# Reshaping a minibinder against a YdhG-like protein

The target was a bacterial YdhG-like domain-containing protein.

Target sequence: MTELLATLDHPHKAGIERLRALILGLDRRITEAIKWNAPSFRLDDHFATFRLYPPKNIQLILHTGATAKSNTRAFAIDDPEGLLAWPASDRCVLTLASAEELASHEAAVLGIVRQWIAQL

Starting binder sequence: GIRLRLLEGDPIFPNLRFEDSNGNVSDTPGDLQGLEFKDEEDVKDLEKLAELAYKQMKKAYAKYDPKVVEESAESVKAMILNIAEQARKRLQ

Predicted structure:
């Protein structure tokens, strides 16, 4: 994990590192690993993974594990600031333009991730 | 050279497998860690595979929302090109 971040050449690296720290701070049981060539976070299975490329913004994919299955759990996430896009019923993409946008929406971002975790 | 296979999967987590010229295969779909790039020819092959991955994803996932597929295919292409750039630096 740290090795990938240390060598990461990304204009929003600081925002990515901040969001990583915030996620790890939500629950002591959360562990991290490299999955899909990016930082990924796990409880029972992986539930959140960064999408680092193209390096235009900060993107975190919320999901239910390694490969999408026939499991079609419906997530109900309160997203009053409109940060999520929903490519499928069991995964969404949280997008922030910058570390500054993360700072402005920090409570909303953490609220989204907490809601996701509660519904796994 | 370096080879690419798109197995099943979905546009968000495509099941892309890469094999280097030594026969090392990626452990995780879309992950190129652990592969060896011996020379500039390997790097050039990897750059060609970035475009191939993009095209294969758009074809394989045509039944999904085109906007979702485009974003994911562009992400994979950009990721592979970044890895190629890092590999080129290590050769110098």
């Amino acid at each position: 994990m740290t090795e990938l971040l240390a060598t990461l050449d990304h204009p929003h690296k600081a925002g990515i590192e901040r969001l990583r720290a915030l996620i790890l701070g939500l629950d002591r049981r959360i562990t991290e690993a490299i999955k899909w060539n990016a930082p990924s976070f796990r409880l029972d299975d992986h539930f959140a993974t960064f999408r680092l490329y193209p390096p235009k913004n900060i993107q975190l994919i919320l999901h239910t594990g390694a490969t999408a299955k026939s499991n079609t759990r419906a997530f109900a996430i309160d997203d009053p600031e409109g940060l999520l896009a929903w490519p499928a019923s069991d995964r969404c993409v949280l997008t922030l333009a910058s570390a500054e946008e993360l700072a402005s929406h920090e409570a909303a971002v953490l609220g989204i991730v907490r809601q996701w975790i509660a519904q796994l | 050279g370096i080879r690419l296979r798109l197995l099943e999967g979905d546009p968000i987590f495509p099941n892309l497998r890469f094999e280097d010229s030594n026969g090392n295969v990626s452990d995780t779909p879309g992950d190129l860690q652990g592969l060896e790039f011996k020379d500039e020819e390997d790097v050039k092959d990897l750059e060609k595979l970035a475009e191939l991955a993009y095209k294969q994803m758009k074809k394989a996932y045509a039944k999904y929302d085109p906007k979702v597929v485009e974003e994911s295919a562009e992400s994979v292409k950009a990721m592979i090109l970044n890895i190629a750039e890092q590999a080129r630096k290590r050769l110098q």

Every structure and binding effect described here was computed, not measured.

## The loop around binder positions 12 and 13

The first candidate swapped binder Ile12 to Leu, Asn15 to Asp and Asp31 to Glu. Ile12 had rested against target Ile61, Pro87 and Arg91, Asn15 had no steady partner, and Asp31 had grazed target Asn37. The combination was predicted to be beneficial and became the parent sequence. Leu12 kept the same neighbors and Glu31 only brushed the target, so the contacts left the gain unexplained.

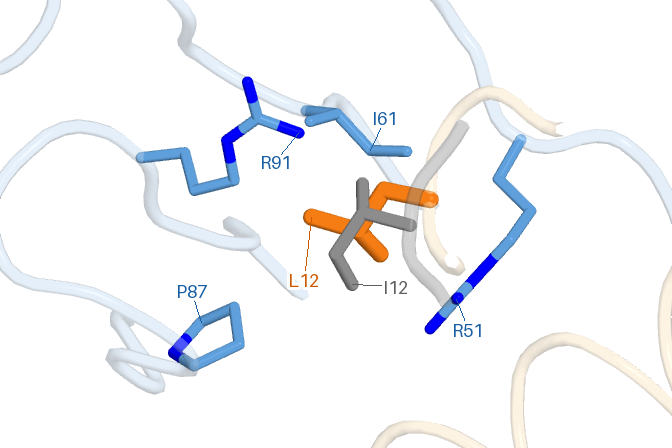
Binder Ile12 (gray) to Leu (orange), with target Arg51, Ile61, Pro87 and Arg91 in blue. Dashes in these pictures mark polar contacts in a single prediction; the text goes by what most predictions agree on, which may be fewer bonds.

Next came Glu8 to Pro, Phe13 to Met and Tyr64 to Ala. Only Phe13 had engaged the target, at Trp36, Thr49, Ile61, His63 and Arg91. Predicted to be beneficial, these swaps were carried forward. The binder shifted, with Met13 against target Trp36, Ile61 and His63 and its backbone hydrogen-bonded to that tryptophan. Flexible methionine may have let the loop settle differently.

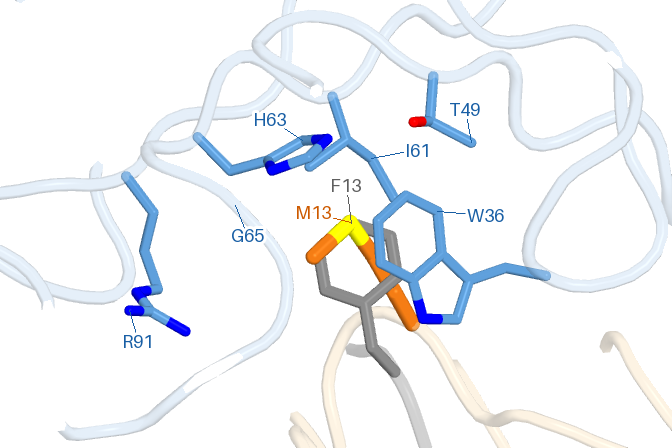
Phe13 to Met, near target Trp36, Thr49, Ile61, His63 and Arg91.

## The second helix and the segments facing target Trp36 and Asn37

One candidate combined Leu16 to Tyr, Asp27 to Ser and Asn82 to Lys. The first two positions had bonded through their backbones to target Asn37, while Asn82 had hydrogen-bonded to target Tyr53. The set was predicted to be neutral, and the parent sequence stayed. Both backbone bonds survived, and Lys82 traded its hydrogen bond for a salt bridge to target Asp9, perhaps an even exchange.

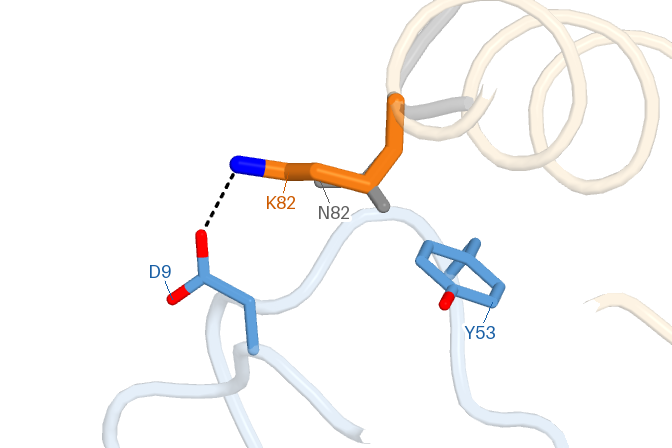
Asn82 to Lys, beside target Asp9 and Tyr53.

Leu16 to His, Gln33 to Tyr and Ala78 to Tyr altered residues that had, respectively, bonded to target Asn37, grazed target Thr7 and lain against target Pro54. This was predicted to be deleterious. Tyr78 added contact with target Tyr53, but His16 lost the backbone bond and binder Thr28 left target Ile34. The bulky ring at 78 may have displaced the binder.

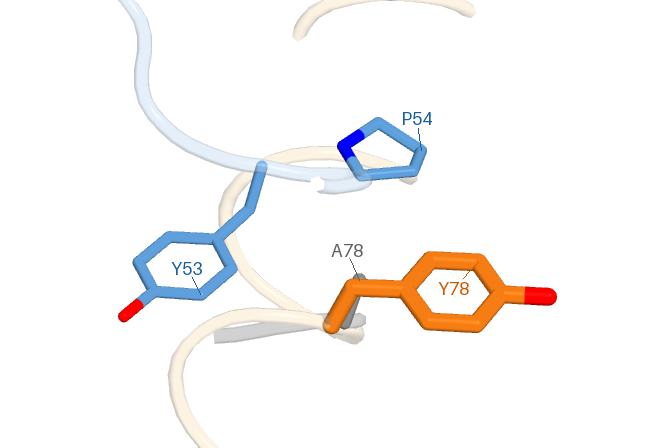
Ala78 to Tyr, with target Tyr53 and Pro54.

Another candidate took Leu12 to Ile, Leu16 to Gln, Asn82 to Asp and Gln86 to Ser. Their target partners had been the Ile61 patch, Asn37, Tyr53 and Asp9, in that order. The effect was predicted to be strongly deleterious. Ile12 and Asp82 kept their contacts, whereas positions 16 and 86 lost hydrogen bonds. No single cause could be isolated.

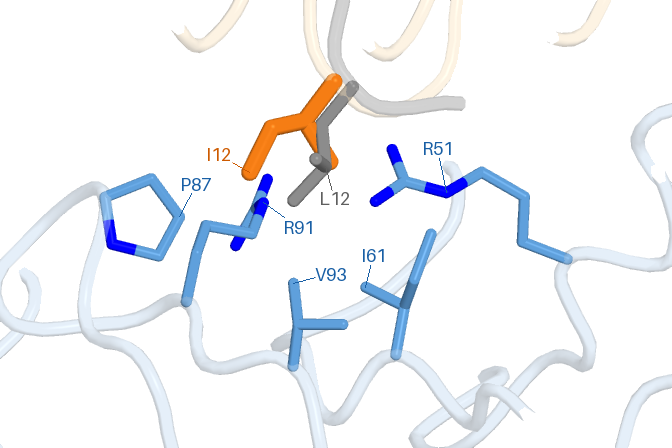
Leu12 to Ile, near target Ile61, Pro87 and Arg91.

Asp15 to Gln, Glu71 to Leu and Gln86 to Glu followed. Asp15 had touched target Trp36, Glu71 had paired with target Arg51, and Gln86 had hydrogen-bonded to target Asp9. Together they were predicted to be strongly deleterious. Gln15 held its contact, but the salt bridge vanished and Glu86 sat near the negative target Asp9, suggesting an electrostatic penalty.

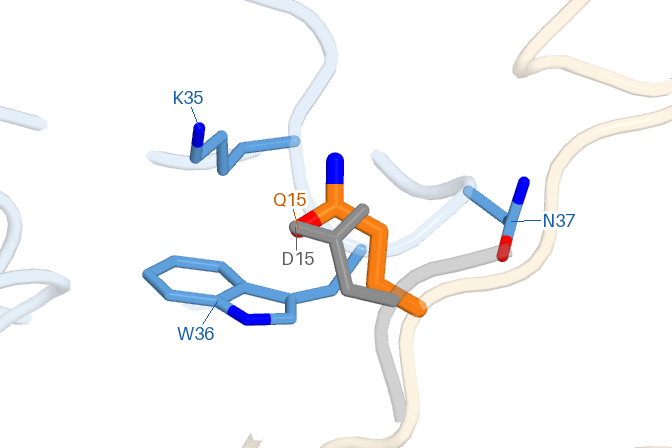
Asp15 to Gln, beside target Lys35, Trp36 and Asn37.

Met13 to Thr came with Gln33 to Phe and Ser75 to Ala. Met13 had covered target Trp36, Ile61 and His63, Gln33 had skimmed target Thr7, and Ser75 had met target Arg51 and hydrogen-bonded to the target's Tyr53 backbone. The candidate was predicted to be deleterious. Thr13 bonded to target Arg91 but retained only the histidine contact, and Ala75 lacked the bonding hydroxyl. Either loss could have mattered.

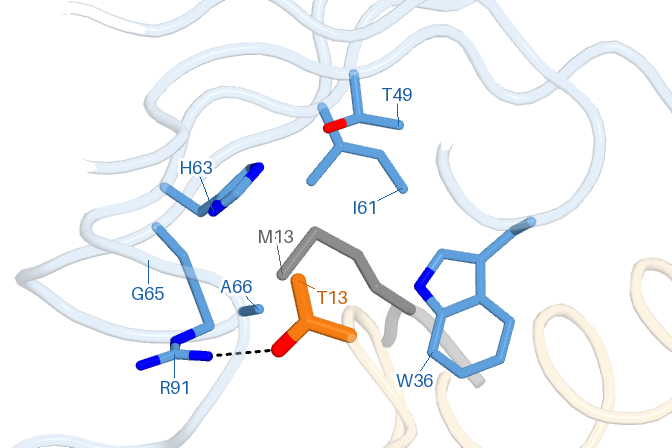
Met13 to Thr, among target Trp36, Ile61, His63 and Arg91.

The swaps Pro14 to Gln, Pro29 to Ser, Ala78 to Arg and Gln86 to Arg were tried together. Both prolines had lain near target Asn37, Ala78 against target Pro54, and Gln86 at target Asp9. The result was predicted to be strongly deleterious. No reliable binding arrangement emerged; looser loops or crowding at 78 were possible causes.

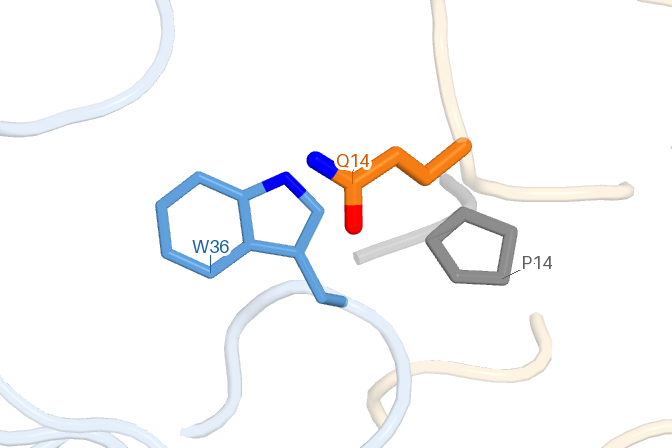
Pro14 to Gln, overlaid on the parent's pose beside target Trp36.

A further candidate changed Met13 to Asn, Asp15 to Phe, Thr28 to Asn and Met79 to Phe. The first two had shared target Trp36, Thr28 had touched target Ile34, and Met79 had spanned target Asn37 and Tyr53. It was predicted to be strongly deleterious. In a shifted pose, Asn13 lost all steady contact while the other three kept theirs, pointing tentatively to position 13.

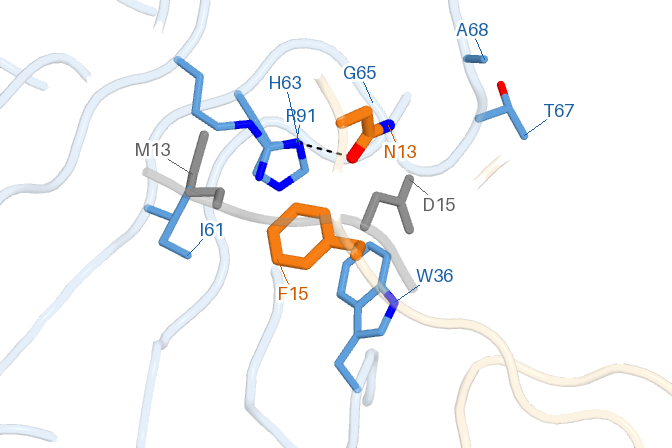
Met13 to Asn and Asp15 to Phe near target Trp36, Ile61 and His63, with the parent overlaid on the new pose.

Leu16 to Pro, Asp27 to Tyr, Ser75 to Ala and Asn82 to Phe replaced two residues hydrogen-bonded to target Asn37 and two bonded to target Tyr53. These swaps were predicted to be strongly deleterious. The binder could not be placed confidently, perhaps because proline distorted its strand while the helix lost polar anchors.

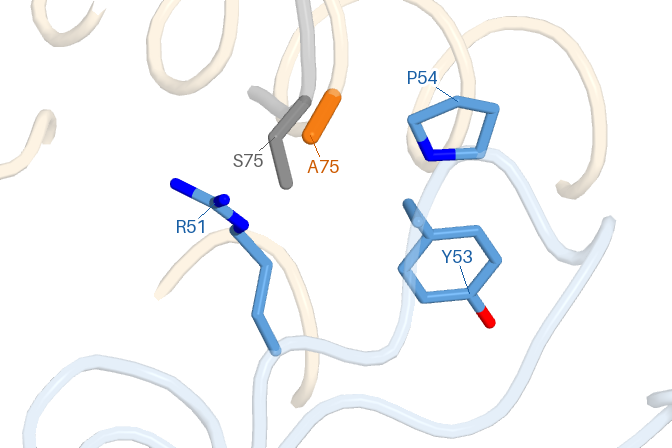
Ser75 to Ala, overlaid on the parent's pose near target Arg51, Tyr53 and Pro54.

## The surfaces around target Pro87 and Tyr53

The next swaps were Leu4 to Ile, Gln33 to Pro, Val68 to Ile and Val76 to Ala. Gln33 had only grazed target Thr7, and Val68 target Pro87; the others had no steady partners. This candidate was predicted to be strongly beneficial and became the parent sequence. Ile68 spread across target Ala85, Trp86 and Pro87, and binder Asp27 gained a salt bridge to target Lys35, although backbone bonds from binder positions 13 and 16 disappeared. Isoleucine's extra carbon plausibly improved packing, but the other swaps may have contributed indirectly.

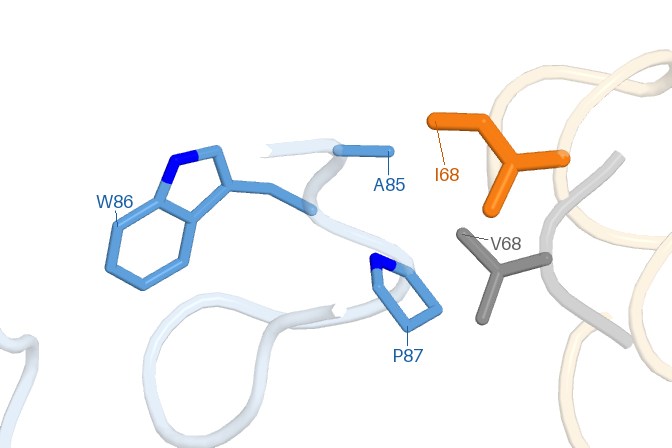
Val68 to Ile beside target Ala85, Trp86 and Pro87, with the parent overlaid on the new pose.

Tyr61 to Trp, Ile68 to Asp and Asn82 to Phe altered two residues resting on target Pro87 and one bonded to target Tyr53. The trio was predicted to be strongly deleterious. Trp61 disengaged, Asp68 scarcely reached the proline, and Phe82 touched target Asp9 and Tyr53 without hydrogen bonding. Lost nonpolar packing probably contributed.

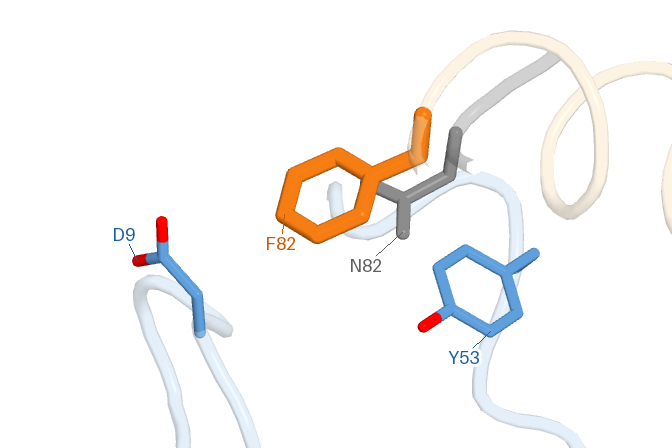
Asn82 to Phe near target Asp9 and Tyr53, with the parent overlaid on the new pose.

Asp15 to Trp, Ala78 to Val and Met79 to Tyr enlarged one residue touching target Trp36 and two touching target Tyr53. The enlargement was predicted to be strongly deleterious. All partners stayed the same, so the contacts offered no explanation, though crowding was conceivable.

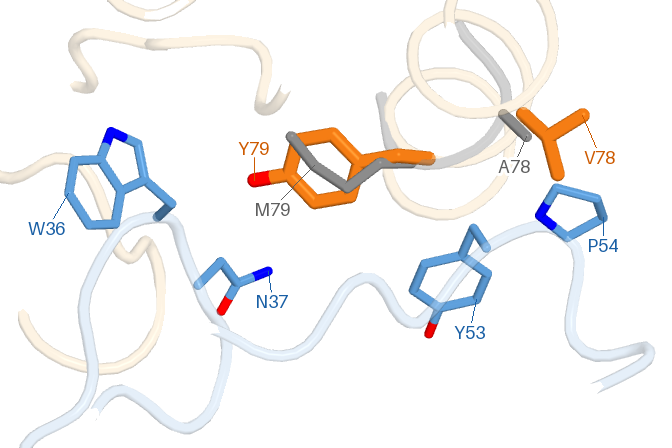
Met79 to Tyr and Ala78 to Val, with target Trp36, Asn37, Tyr53 and Pro54.

Leu12 to Val, Met13 to Leu and Asn82 to Arg changed the pair covering target Ile61 and a hydrogen-bond partner of target Tyr53. They were predicted to be strongly deleterious. The loop pair kept its neighbors and Arg82 exchanged its hydrogen bond for a salt bridge to target Asp9, but binder Asp15, Thr28 and Tyr61 each lost a contact. Shape may have mattered beyond hydrophobicity alone.

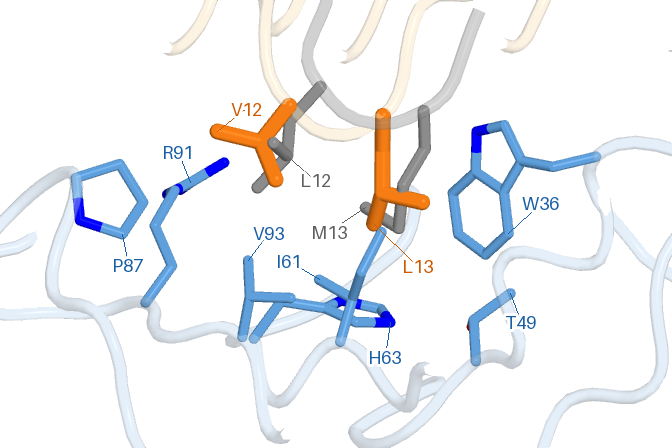
Leu12 to Val and Met13 to Leu, among target Trp36, Ile61, His63 and Pro87.

Met13 to Glu was joined by Met79 to Ala and Ile83 to Val. Met13 had occupied the target's Trp36 patch, Met79 had spanned target Asn37 and Tyr53, and Ile83 had brushed that asparagine. Predicted to be strongly deleterious, the candidate yielded no trustworthy pose. Removing both methionines probably sacrificed nonpolar packing at two sites.

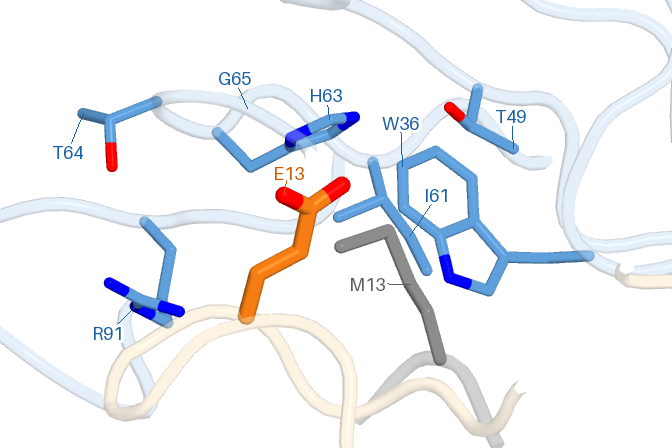
Met13 to Glu, overlaid on the parent's pose near target Trp36, Ile61 and His63.

## The flanks at target Arg51 and Arg91

Asp15 to Asn, Tyr61 to Leu, Ser72 to Asp and Ala78 to Ser came next. On the target, the first had touched Trp36, the second Pro87 and Arg91, the third Arg51, and the fourth Tyr53 and Pro54. The set was predicted to be strongly deleterious. Asp72 formed a salt bridge to target Arg51, but Asn15 disengaged and Leu61 missed target Arg91. Lost packing may have outweighed the new charge pair.

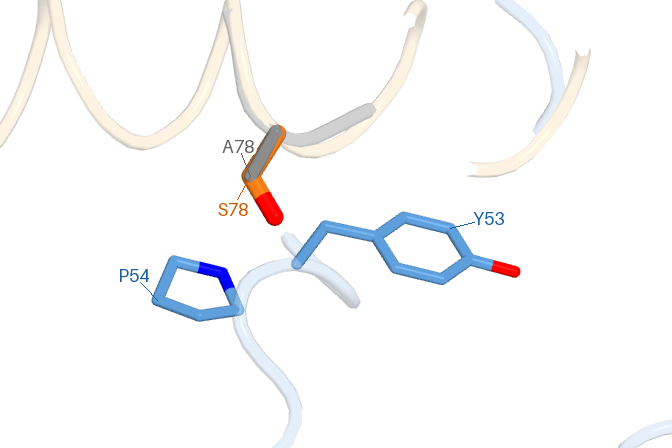
Ala78 to Ser, beside target Tyr53 and Pro54.

Met13 to Glu, Asp15 to Ser and Glu71 to Leu replaced two neighbors of target Trp36 and a partner of target Arg51 and Gln59. This was predicted to be strongly deleterious, with no dependable pose. Placing charge in a largely nonpolar site while deleting a salt bridge was a plausible cause.

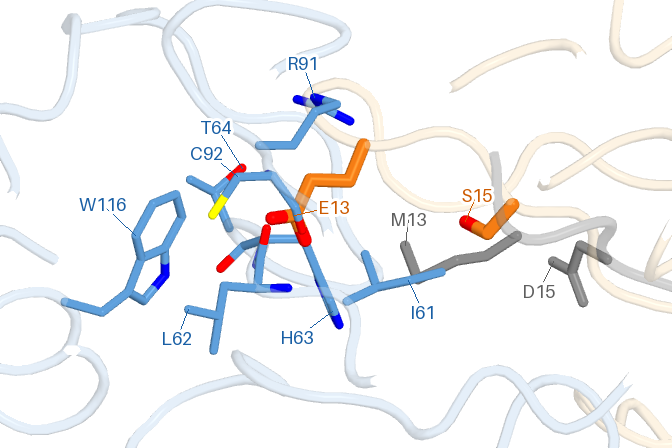
Met13 to Glu and Asp15 to Ser, overlaid on the parent's pose near target Ile61, His63 and Arg91.

Another candidate carried Asp10 to Glu, Ala64 to Pro and Asn82 to Gly, at positions touching target Arg91, Pro87 and Tyr53, respectively. Its effect was predicted to be strongly deleterious. Glu10 preserved the salt bridge, but the other two lost contact, as did binder Asp27 with target Lys35. Glycine may also have weakened the helix.

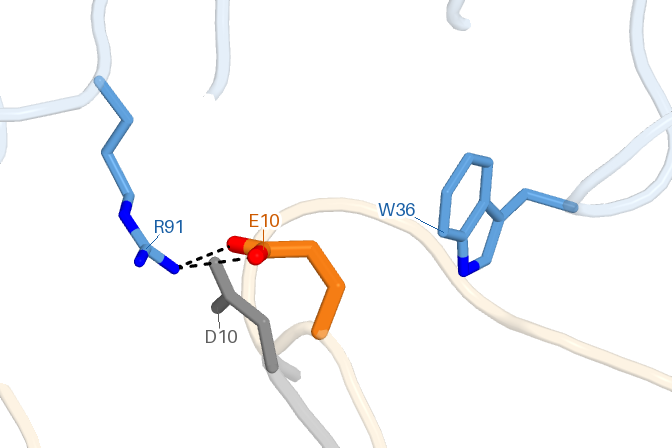
Asp10 to Glu, with target Trp36 and Arg91.

Met13 to Trp, Thr28 to Tyr, Ser75 to Asp and Asn82 to Tyr were also combined. Met13 had covered the target's Trp36 patch, Thr28 had met target Ile34 and Asn37, and the others had bonded to target Tyr53. The swaps were predicted to be strongly deleterious. The binder's placement became uncertain, possibly because three new aromatic side chains did not fit.

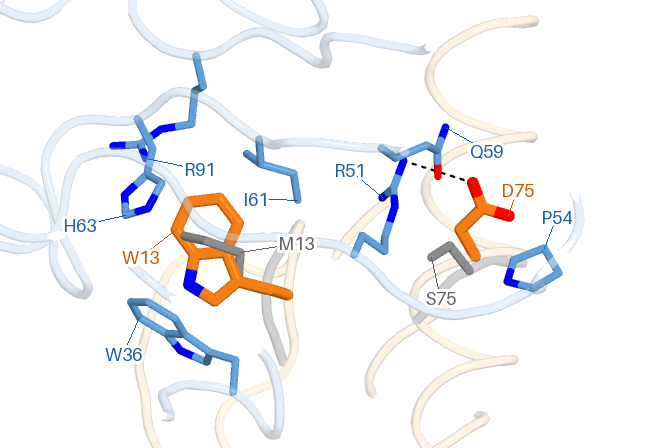
Met13 to Trp and Ser75 to Asp, near target Trp36, Arg51, Pro54 and Ile61.

## The whole interface

The best design was the candidate that introduced Ile68, predicted to bind far better than the start. It also carried Ile4, Pro8, Leu12, Met13, Asp15, Glu31, Pro33, Ala64 and Ala76.

Final binder sequence: GIRIRLLPGDPLMPDLRFEDSNGNVSDTPGELPGLEFKDEEDVKDLEKLAELAYKQMKKAYAKADPKIVEESAESAKAMILNIAEQARKRLQ

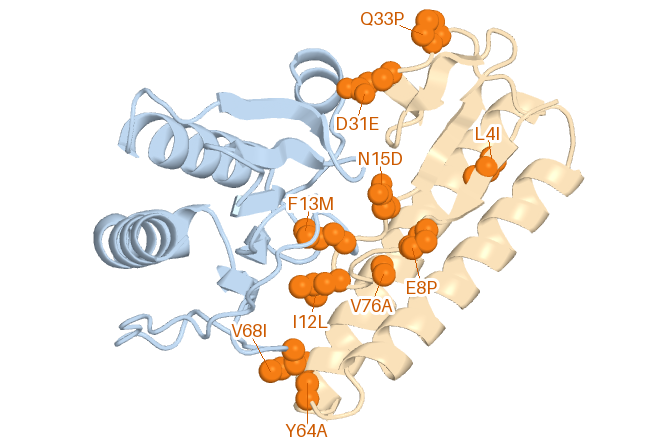
The final complex, with the target pale blue, the binder pale orange and side chains differing from the start as orange spheres.

Because swaps came in groups, preferences at single positions remained inferences. The predictions favored Leu12 and Met13 across the target surface formed by Trp36, Ile61 and His63, Tyr61 and Ile68 around target Pro87, and small Ala78 with flexible Met79 against target Tyr53. Around this packing they favored acidic binder residues facing basic target ones: Asp10 with Arg91, Asp27 with Lys35, and Glu71 with Arg51. Binder Ser75 and Asn82 supplied compact hydrogen-bonding partners for target Tyr53, although lysine was tolerated at 82.

The predictions disfavored candidates with polar or oversized side chains at binder position 13, acid at 68, anything larger than alanine among those tried at 78, or loss of the acid at 71 or the hydroxyl at 75.